Interviewer: A glutamate sits in a loop just past a leucine-rich stretch of helix on our target, the ribosomal processing cysteine protease Prp from Spirochaetota.

The target reads: MIQIRIQTKRNEFVLEVEGHAGLGKKGEDILCASVSGMVQMLELGLLALAGLSEKNIEKKDGFLKLHCFFNQESDVLLKTFILSAKVLERQNPEKIKVFQIEKTVKQ

The starting nanobody reads: EVQLVESGGGLVQPGGSLRLSCVGSGRKLQYYSVGWYRQAPGQEPEFLARITVLGTATYADSVKGRFTISRDLAKSTVYLQMDYLKPEDTAVYYCNAKRKGQKPEAWGQGTQVTVSS

Structure prediction before any mutation:
């Protein structure tokens, strides 16, 4: 099962994705590739466009954790990722779960 | 921190061509916007060209049509192709790397270009 966890606070977020590269089962390779492509796109966008530092990324086989500050670019990138992830969850409810923990930042 | 090394400078006759290289190490240059500048003795540095992480190039009017900036992401290298060189192009050429959220900007040591008749 692929698990996608988003925790948001004041001016920062933590993203964890697990099970997206380690799925070797038949019939799950397309879904695993889709999630891995989305994660790679997000990671590259955050690194190249949104000021994410490589030091704030933990990466190993089938696991990604990153910690990023919100700015105009990272906010759009994260929202786009969440929208896409929720589409995959709706299409594959037994294989992908999206967990959002939102701590509202007082405005 | 990214470290930058320029190369490809030298002596060339007017009308000639040179290709400068800016090689990044320590960090992947692919996450950086990279620009070229030049400075002649006693003058302020002059912006020449910049290429974004997406490959969009911008040029100073003084070099438009003669200089071309490009990048090879696999080699962590940015190039400045300089054609139709003139004596007024004589300067030390520097590359510069910028990345959102990272300061200060990185600079190379420079490479000398001399155009003499």
């Amino acid at each position: 099962m692929i698990q996608i966890r988003i925790q948001t606070k004041r001016n920062e977020f933590v993203l964890e994705v697990e099970g997206h590269a380690g799925l070797g089962k038949k019939g799950e390779d397309i879904l695993c590739a889709s999630v891995s492509g989305m994660v790679q796109m997000l990671e590259l966008g955050l690194l190249a466009l949104a000021g994410l530092s490589e030091k704030n990324i933990e990466k190993k086989d089938g696991f990604l954790k990153l910690h990023c500050f919100f700015n105009q670019e990272s906010d759009v990138l994260l929202k786009t990722f969440i929208l896409s992830a929720k589409v995959l969850e709706r299409q594959n409810p037994e294989k992908i779960k999206v967990f959002q923990i939102e701590k509202t930042v007082k405005q | 921190e990214v470290q930058l090394v320029e190369s490809g400078g030298g002596l060339v006759q007017p009308g000639g061509s040179l290709r400068l290289s800016c090689v990044g190490s320590g960090r992947k240059l692919q996450y950086y916007s990279v620009g070229w500048y030049r400075q002649a003795p006693g003058q302020e540095p002059e912006f020449l060209a910049r290429i974004t992480v997406l490959g969009t190039a911008t040029y100073a009017d003084s070099v438009k049509g003669r200089f071309t900036i490009s990048r090879d992401l696999a080699k962590s290298t940015v190039y400045l192709q300089m054609d139709y060189l003139k004596p007024e192009d004589t300067a030390v050429y520097y590359c510069n790397a910028k990345r959102k959220g990272q300061k200060p900007e990185a600079w190379g040591q420079g490479t000398q270009v001399t155009v003499s008749s």

How do they meet?

Designer: Every structure and effect here is predicted, and none rests on a binding measurement. Numbered sequentially along each chain, that target glutamate is Glu54. The binder's Arg99, in CDR3, forms a salt bridge with it and hydrogen-bonds to the target backbone at Leu47 and Leu52. Its neighbour Lys100 lies against target Ala50, Gly51, Asn71 and Glu73, pairing with Glu73's charge. In CDR1, Tyr31 covers target Leu44, Leu47, Ala48 and Glu54, while Arg27 sits near the target's like-charged Lys55.

Interviewer: Call the best design so far the template. What does p.Thr52Ser + p.Arg99Lys do to it?

Designer: Predicted binding is stronger, and this mutant becomes the template. Lys99 keeps the backbone hydrogen bonds to target Leu47 and Leu52 but gives up the Glu54 salt bridge. Binder position 52, in CDR2, has no lasting contact either way. The contacts don't explain the gain.

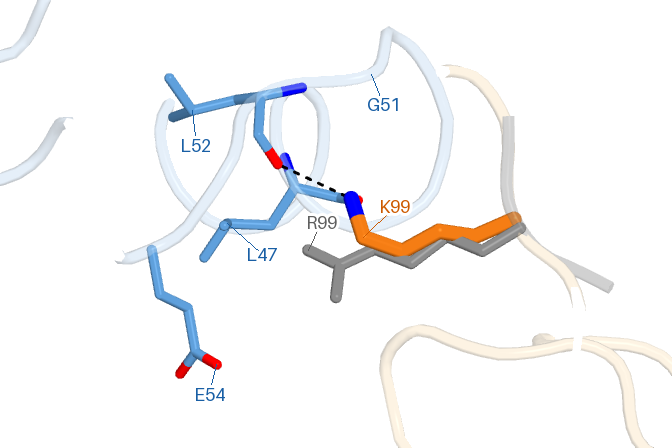
The p.Arg99Lys mutation, with the old side chain gray, the new one orange, and target Leu47, Gly51, Leu52 and Glu54 blue. Throughout, dashed lines are the polar contacts of just the one model drawn; the description keeps to bonds found in a majority of the models.

Interviewer: How about p.Tyr31Lys + p.Lys100Tyr?

Designer: It comes out far behind in the prediction. The binder loses both the ring against the target helix and the lysine reaching toward target Glu73. No reliable pose emerges, and either mutation could be responsible.

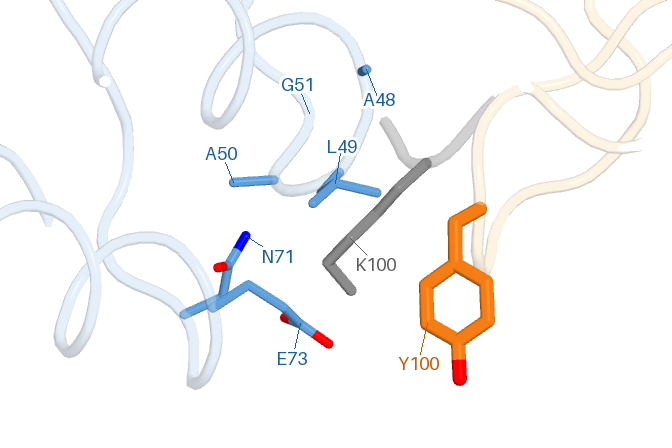
The p.Lys100Tyr mutation, overlaid on the template's pose, near target Ala50, Gly51, Asn71 and Glu73.

Interviewer: And p.Gln30Phe + p.Tyr31Ile?

Designer: Predicted binding is essentially unchanged, so the template stays. In CDR1, Gln30 grazes target Leu44 and Ala48, whereas Phe30 finds no regular partner. Ile31 keeps target Ala48 but loses Leu44 and Leu47. A hydrophobic replacement may be tolerable there, at least alongside Phe30.

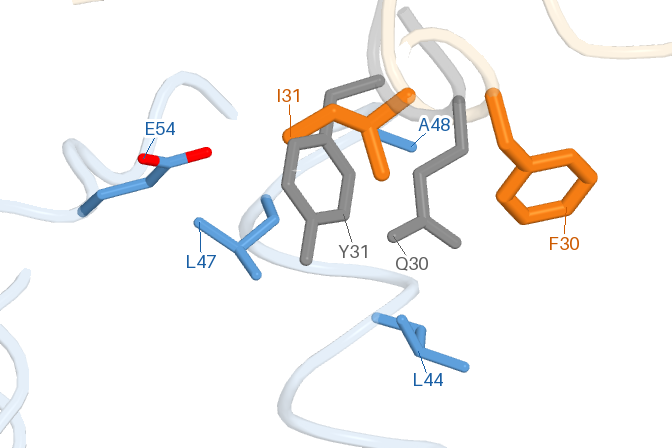
The p.Gln30Phe + p.Tyr31Ile mutations beside target Leu44, Leu47, Ala48 and Glu54.

Interviewer: What happens with p.Arg27Thr alone?

Designer: Predicted binding is improved, and Thr27 is carried forward. In the template, Arg27 has no settled contact, while threonine hydrogen-bonds to target Glu54. Its short side chain probably places a hydroxyl by the carboxylate with little flexibility to lose.

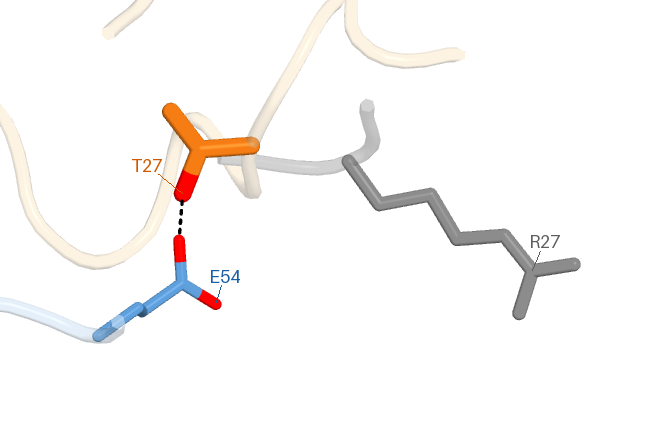
The p.Arg27Thr mutation near target Glu54, with the old binder overlaid on the new pose.

Interviewer: What about p.Lys100Pro + p.Gly101Leu?

Designer: The calculation strongly disfavors it and cannot place the binder with confidence. Proline has neither the reach nor the charge that Lys100 offers target Glu73. Leucine adds bulk where Gly101 only brushes target Gly51. Both could also distort CDR3 by restricting its backbone.

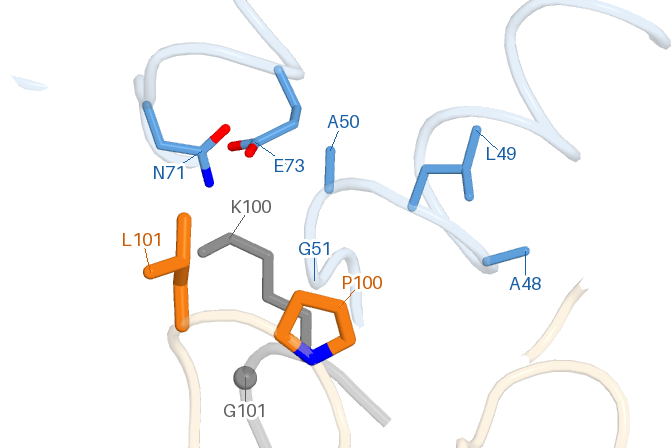
The p.Lys100Pro + p.Gly101Leu mutations with target Ala50, Gly51, Asn71 and Glu73.

Interviewer: And p.Lys100Ser by itself?

Designer: Predicted binding is much weaker. Serine touches target Leu49, but the lysine's contacts with Ala50, Gly51, Asn71 and Glu73 disappear, salt bridge included. The binder's Tyr31 also loses target Ala48. This single mutation suggests that lysine's long chain and terminal charge help seat the wider interface.

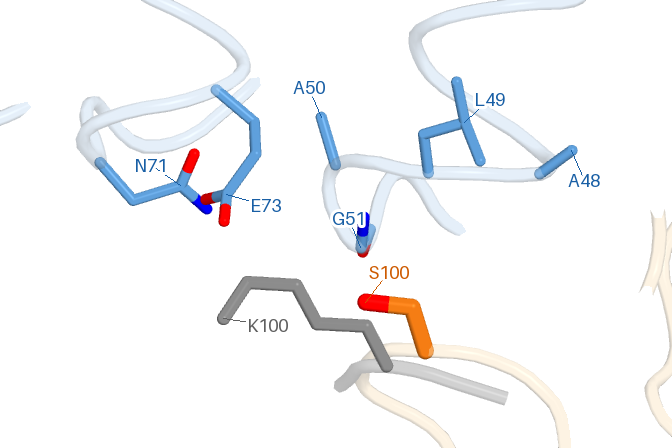
The p.Lys100Ser mutation among target Leu49, Ala50, Gly51, Asn71 and Glu73.

Interviewer: How does p.Gln30Ile + p.Val53Gln fare?

Designer: It comes out ahead in the prediction, and both mutations join the template. In CDR2, Val53 only skims target Ala48 and Leu49, whereas Gln53 hydrogen-bonds to the Ala48 backbone and rests against Leu49. Ile30 lightly touches target Leu44 and Ala48, where Gln30 sits against Leu44. The longer, polar side chain at 53 looks the likelier contributor, though it isn't isolated.

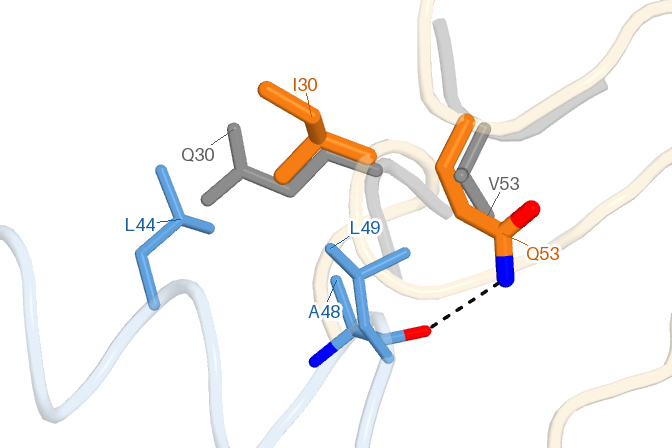
The p.Gln30Ile + p.Val53Gln mutations beside target Leu44, Ala48 and Leu49.

Interviewer: What does p.Tyr31Lys do alone?

Designer: Predicted binding is sharply reduced. Tyr31 spreads across target Leu44, Leu47, Ala48 and Glu54, and with lysine there is no dependable pose. A flexible, charged chain seems a poor substitute for a ring on this mostly hydrophobic patch, even with a glutamate nearby.

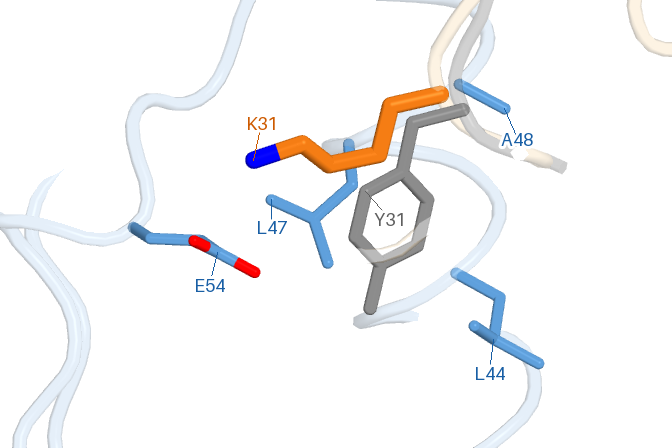
The p.Tyr31Lys mutation with target Leu44, Leu47, Ala48 and Glu54.

Interviewer: And p.Ile30Glu + p.Gly101Phe?

Designer: This mutant is heavily disfavored by the calculation. Glu30 settles against target Leu44 and Phe101 against target Asn71, replacing residues that make only glancing contact. However, Gln53 loses target Leu49, and Lys100 loses target Ala50 and Gly51. The new contacts apparently displace more useful ones.

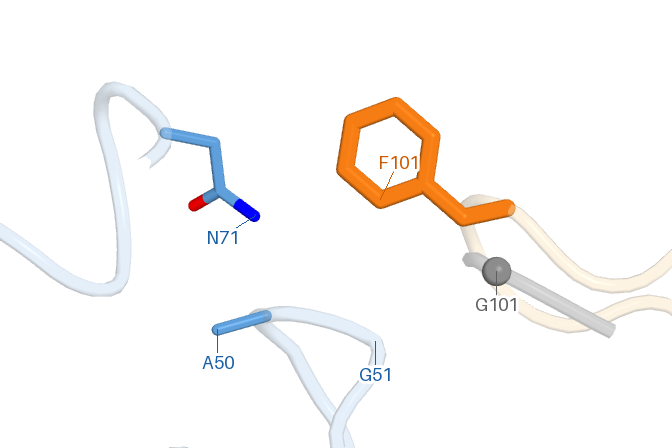
The p.Gly101Phe mutation near target Ala50, Gly51 and Asn71.

Interviewer: What of p.Thr27Asn + p.Gly101Ile?

Designer: Predicted binding is far weaker. Asn27 drops the hydrogen bond to target Glu54, although the binder's Lys28 picks up a salt bridge there. Ile101 presses more closely on target Gly51, while Lys100 loses that residue and Gln53 loses target Leu49. Again, bulk at 101 may be crowding its neighbour.

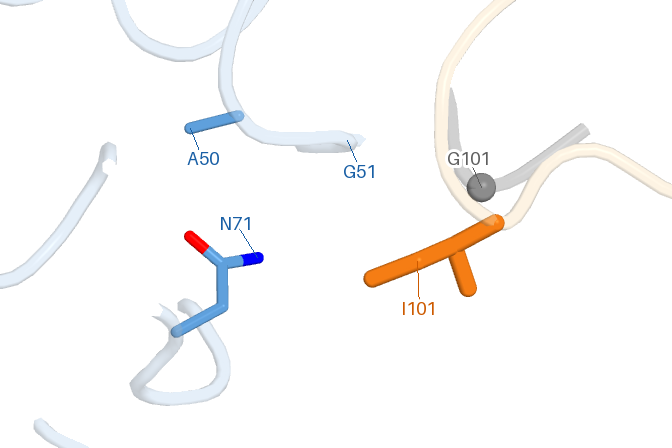
The p.Gly101Ile mutation near target Ala50, Gly51 and Asn71.

Interviewer: How about p.Ile30Gly + p.Tyr31Phe?

Designer: It falls far behind in the prediction, with no trustworthy pose. Phenylalanine retains the ring that covers the target helix but lacks the hydroxyl. Glycine removes a lightly touching side chain and may loosen CDR1. With both changed, the loss can't be pinned on the hydroxyl.

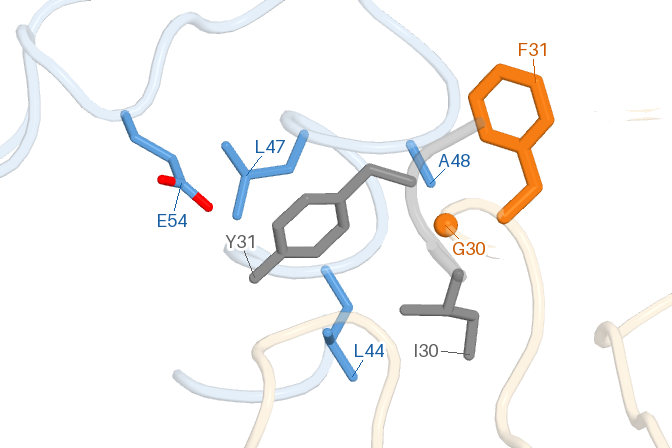
The p.Ile30Gly + p.Tyr31Phe mutations with target Leu44, Leu47, Ala48 and Glu54.

Interviewer: And p.Ile30Phe + p.Lys100His?

Designer: Predicted binding is greatly reduced, and the binder's placement is uncertain. Histidine is shorter than lysine and mostly neutral, so it is unlikely to preserve the salt bridge to target Glu73. Phe30 appears in an earlier mutant without a net penalty, which points tentatively to His100.

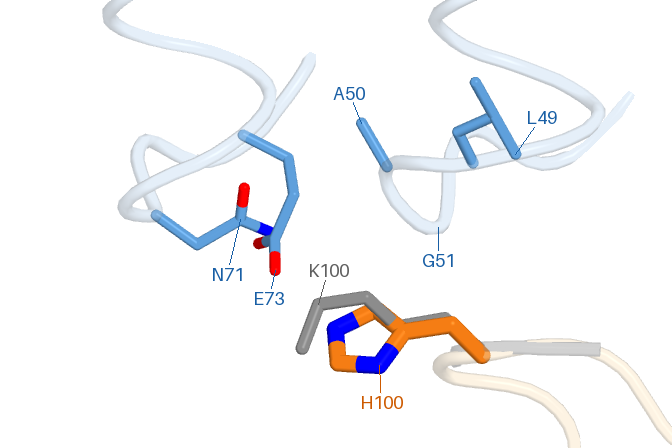
The p.Lys100His mutation among target Ala50, Gly51, Asn71 and Glu73.

Interviewer: What does p.Ile30Trp + p.Lys100Trp give?

Designer: Much weaker predicted binding, again without a convincing pose. Large rings replace both the isoleucine at the edge of the target helix and the lysine paired with target Glu73. Tryptophan offers plenty of surface, but it has no charge and may not fit.

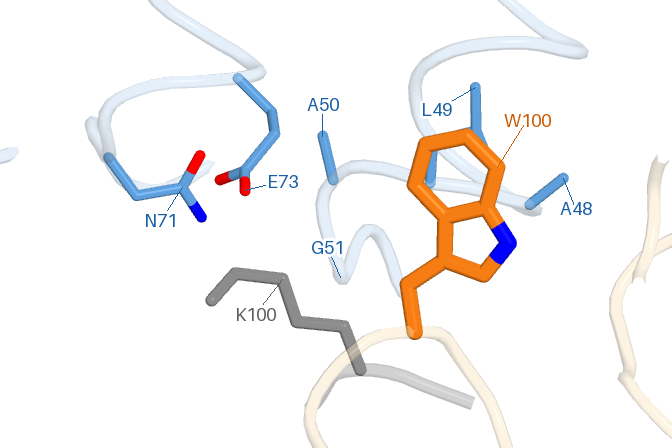
The p.Lys100Trp mutation, overlaid on the template's pose, near target Ala50, Gly51, Asn71 and Glu73.

Interviewer: And p.Tyr31Val + p.Gly101Tyr?

Designer: That one comes out behind in the prediction. The smaller Val31 keeps target Leu47 and Ala48 but misses Leu44 and Glu54. Tyr101 lies against target Ala50, Gly51, Asn71 and Glu73, hydrogen-bonding to the last. Meanwhile Lys100 loses target Ala50 and Gly51, and Gln53 loses target Leu49. Tyrosine seems to take over part of the lysine's site, perhaps offsetting some of the loss.

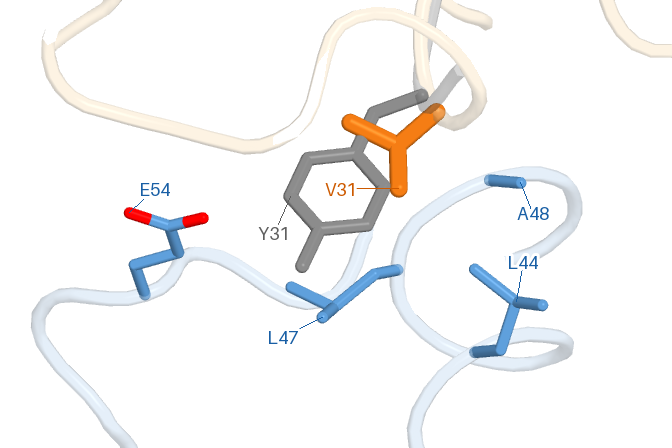
The p.Tyr31Val mutation beside target Leu44, Leu47, Ala48 and Glu54.

Interviewer: What about p.Thr27Arg + p.Ile30Tyr?

Designer: The calculation disfavors it by a wide margin. Arg27 replaces the hydrogen bond to target Glu54 with a salt bridge, and Tyr30 leans on target Leu44. Yet the binder's Tyr31, Gln53 and Lys100 lose target Ala48, Leu49 and Asn71, respectively. The larger side chains may shift the whole binder.

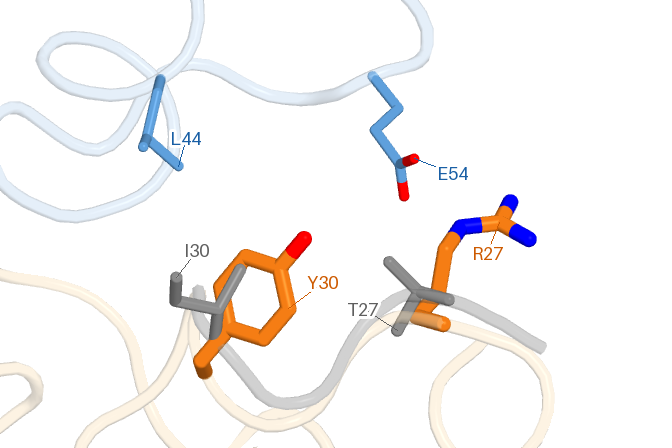
The p.Thr27Arg + p.Ile30Tyr mutations with target Leu44 and Glu54.

Interviewer: How does p.Thr27Tyr + p.Gln53Phe do?

Designer: Predicted binding is much reduced. Tyr27 loses hold of target Glu54. Phe53 rests on target Ala48 and Leu49, but its ring cannot make glutamine's hydrogen bond to the backbone. Although Lys100 gains target Leu49, extra packing apparently doesn't replace the lost polar contacts.

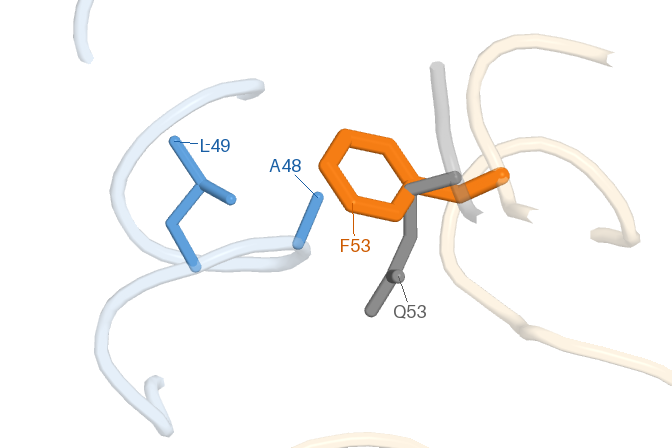
The p.Gln53Phe mutation beside target Ala48 and Leu49.

Interviewer: And p.Tyr31Glu + p.Lys100Arg?

Designer: It lands far behind in the prediction, and its pose is unresolved. Glu31 would bring negative charge to the target's leucines and Glu54, a plausible mismatch. Arg100 keeps the charge that suits target Glu73 but changes its shape, and its own effect can't be separated.

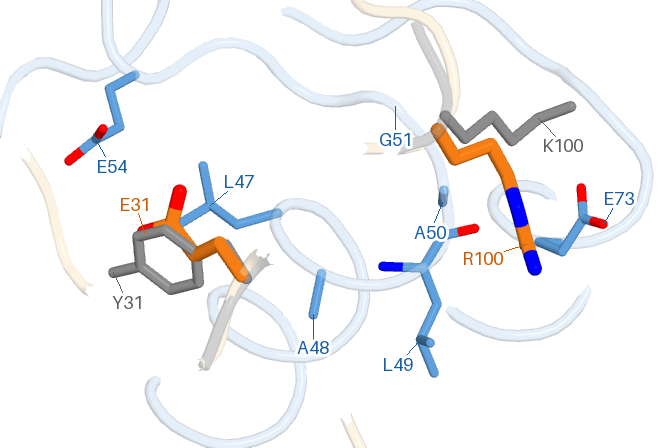
The p.Tyr31Glu + p.Lys100Arg mutations, overlaid on the template's pose, near target Leu47, Ala48, Glu54 and Glu73.

Interviewer: What happens with p.Thr27Asp?

Designer: Predicted binding is far weaker. A hydroxyl that hydrogen-bonds to target Glu54 gives way to a negative charge beside it. Repulsion is the likely cause, and a new hydrogen bond from the binder's Tyr31 to that glutamate doesn't compensate.

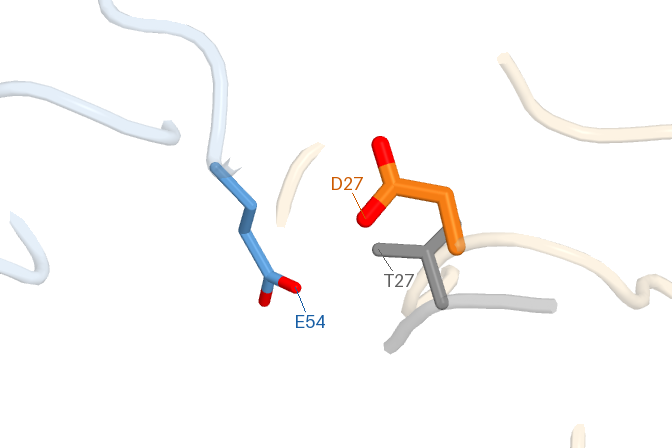
The p.Thr27Asp mutation near target Glu54.

Interviewer: And p.Gln53Val + p.Lys99Arg?

Designer: It is strongly disfavored by the calculation. Val53 still touches target Leu49 but loses the hydrogen bond to the Ala48 backbone. Arg99 keeps the bonds to the target backbone and regains the Glu54 salt bridge. Both mutations restore starting residues, and either could contribute, but the salt bridge doesn't rescue the pair.

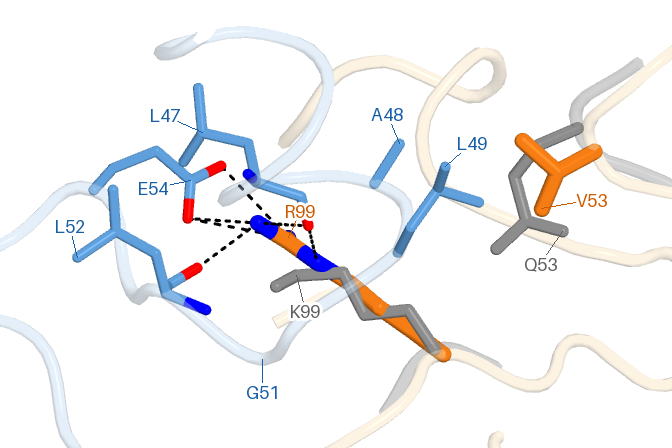
The p.Gln53Val + p.Lys99Arg mutations with target Leu47, Ala48, Leu49, Leu52 and Glu54.

Interviewer: Which design is best overall?

Designer: The template carrying p.Arg27Thr + p.Gln30Ile + p.Thr52Ser + p.Val53Gln + p.Arg99Lys. Its predicted binding is much stronger than the starting design's, and its interface is modelled with confidence.

Its sequence is: EVQLVESGGGLVQPGGSLRLSCVGSGTKLIYYSVGWYRQAPGQEPEFLARISQLGTATYADSVKGRFTISRDLAKSTVYLQMDYLKPEDTAVYYCNAKKKGQKPEAWGQGTQVTVSS

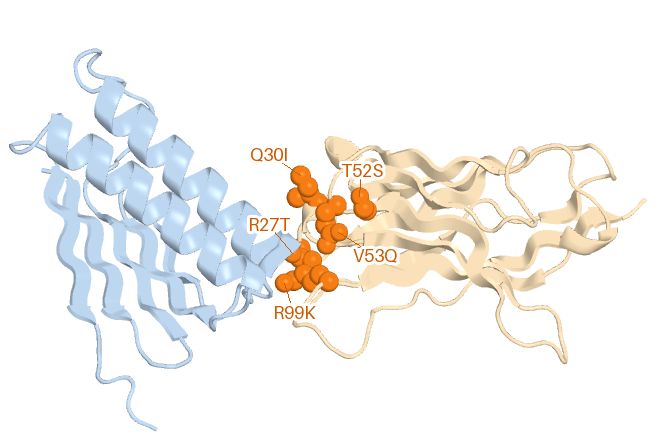
The whole final complex, with the target pale blue, the binder pale orange, and side chains that differ from the start as orange spheres.

Interviewer: So what does this target want from a binder?

Designer: The predictions favor a broad, largely hydrophobic side chain at binder position 31, here tyrosine, over target Leu44, Leu47 and Ala48, and a long, positive lysine at 100 reaching target Glu73. Around them they favor hydrogen-bond donors: Thr27 for target Glu54, Gln53 for the target backbone at Ala48, and Lys99 for that at Leu47 and Leu52. Single mutations support the choices at 27, 31 and 100, while 53 and 99 rest on paired changes.

They disfavor negative charge at binder position 27, charge at 31 and shortening Lys100 to serine. Glycine looks safest at 101, since every mutant with a larger residue there falls behind, though always with another mutation present. An added salt bridge or ring is not favored when it comes at the cost of the contacts that already seat the binder.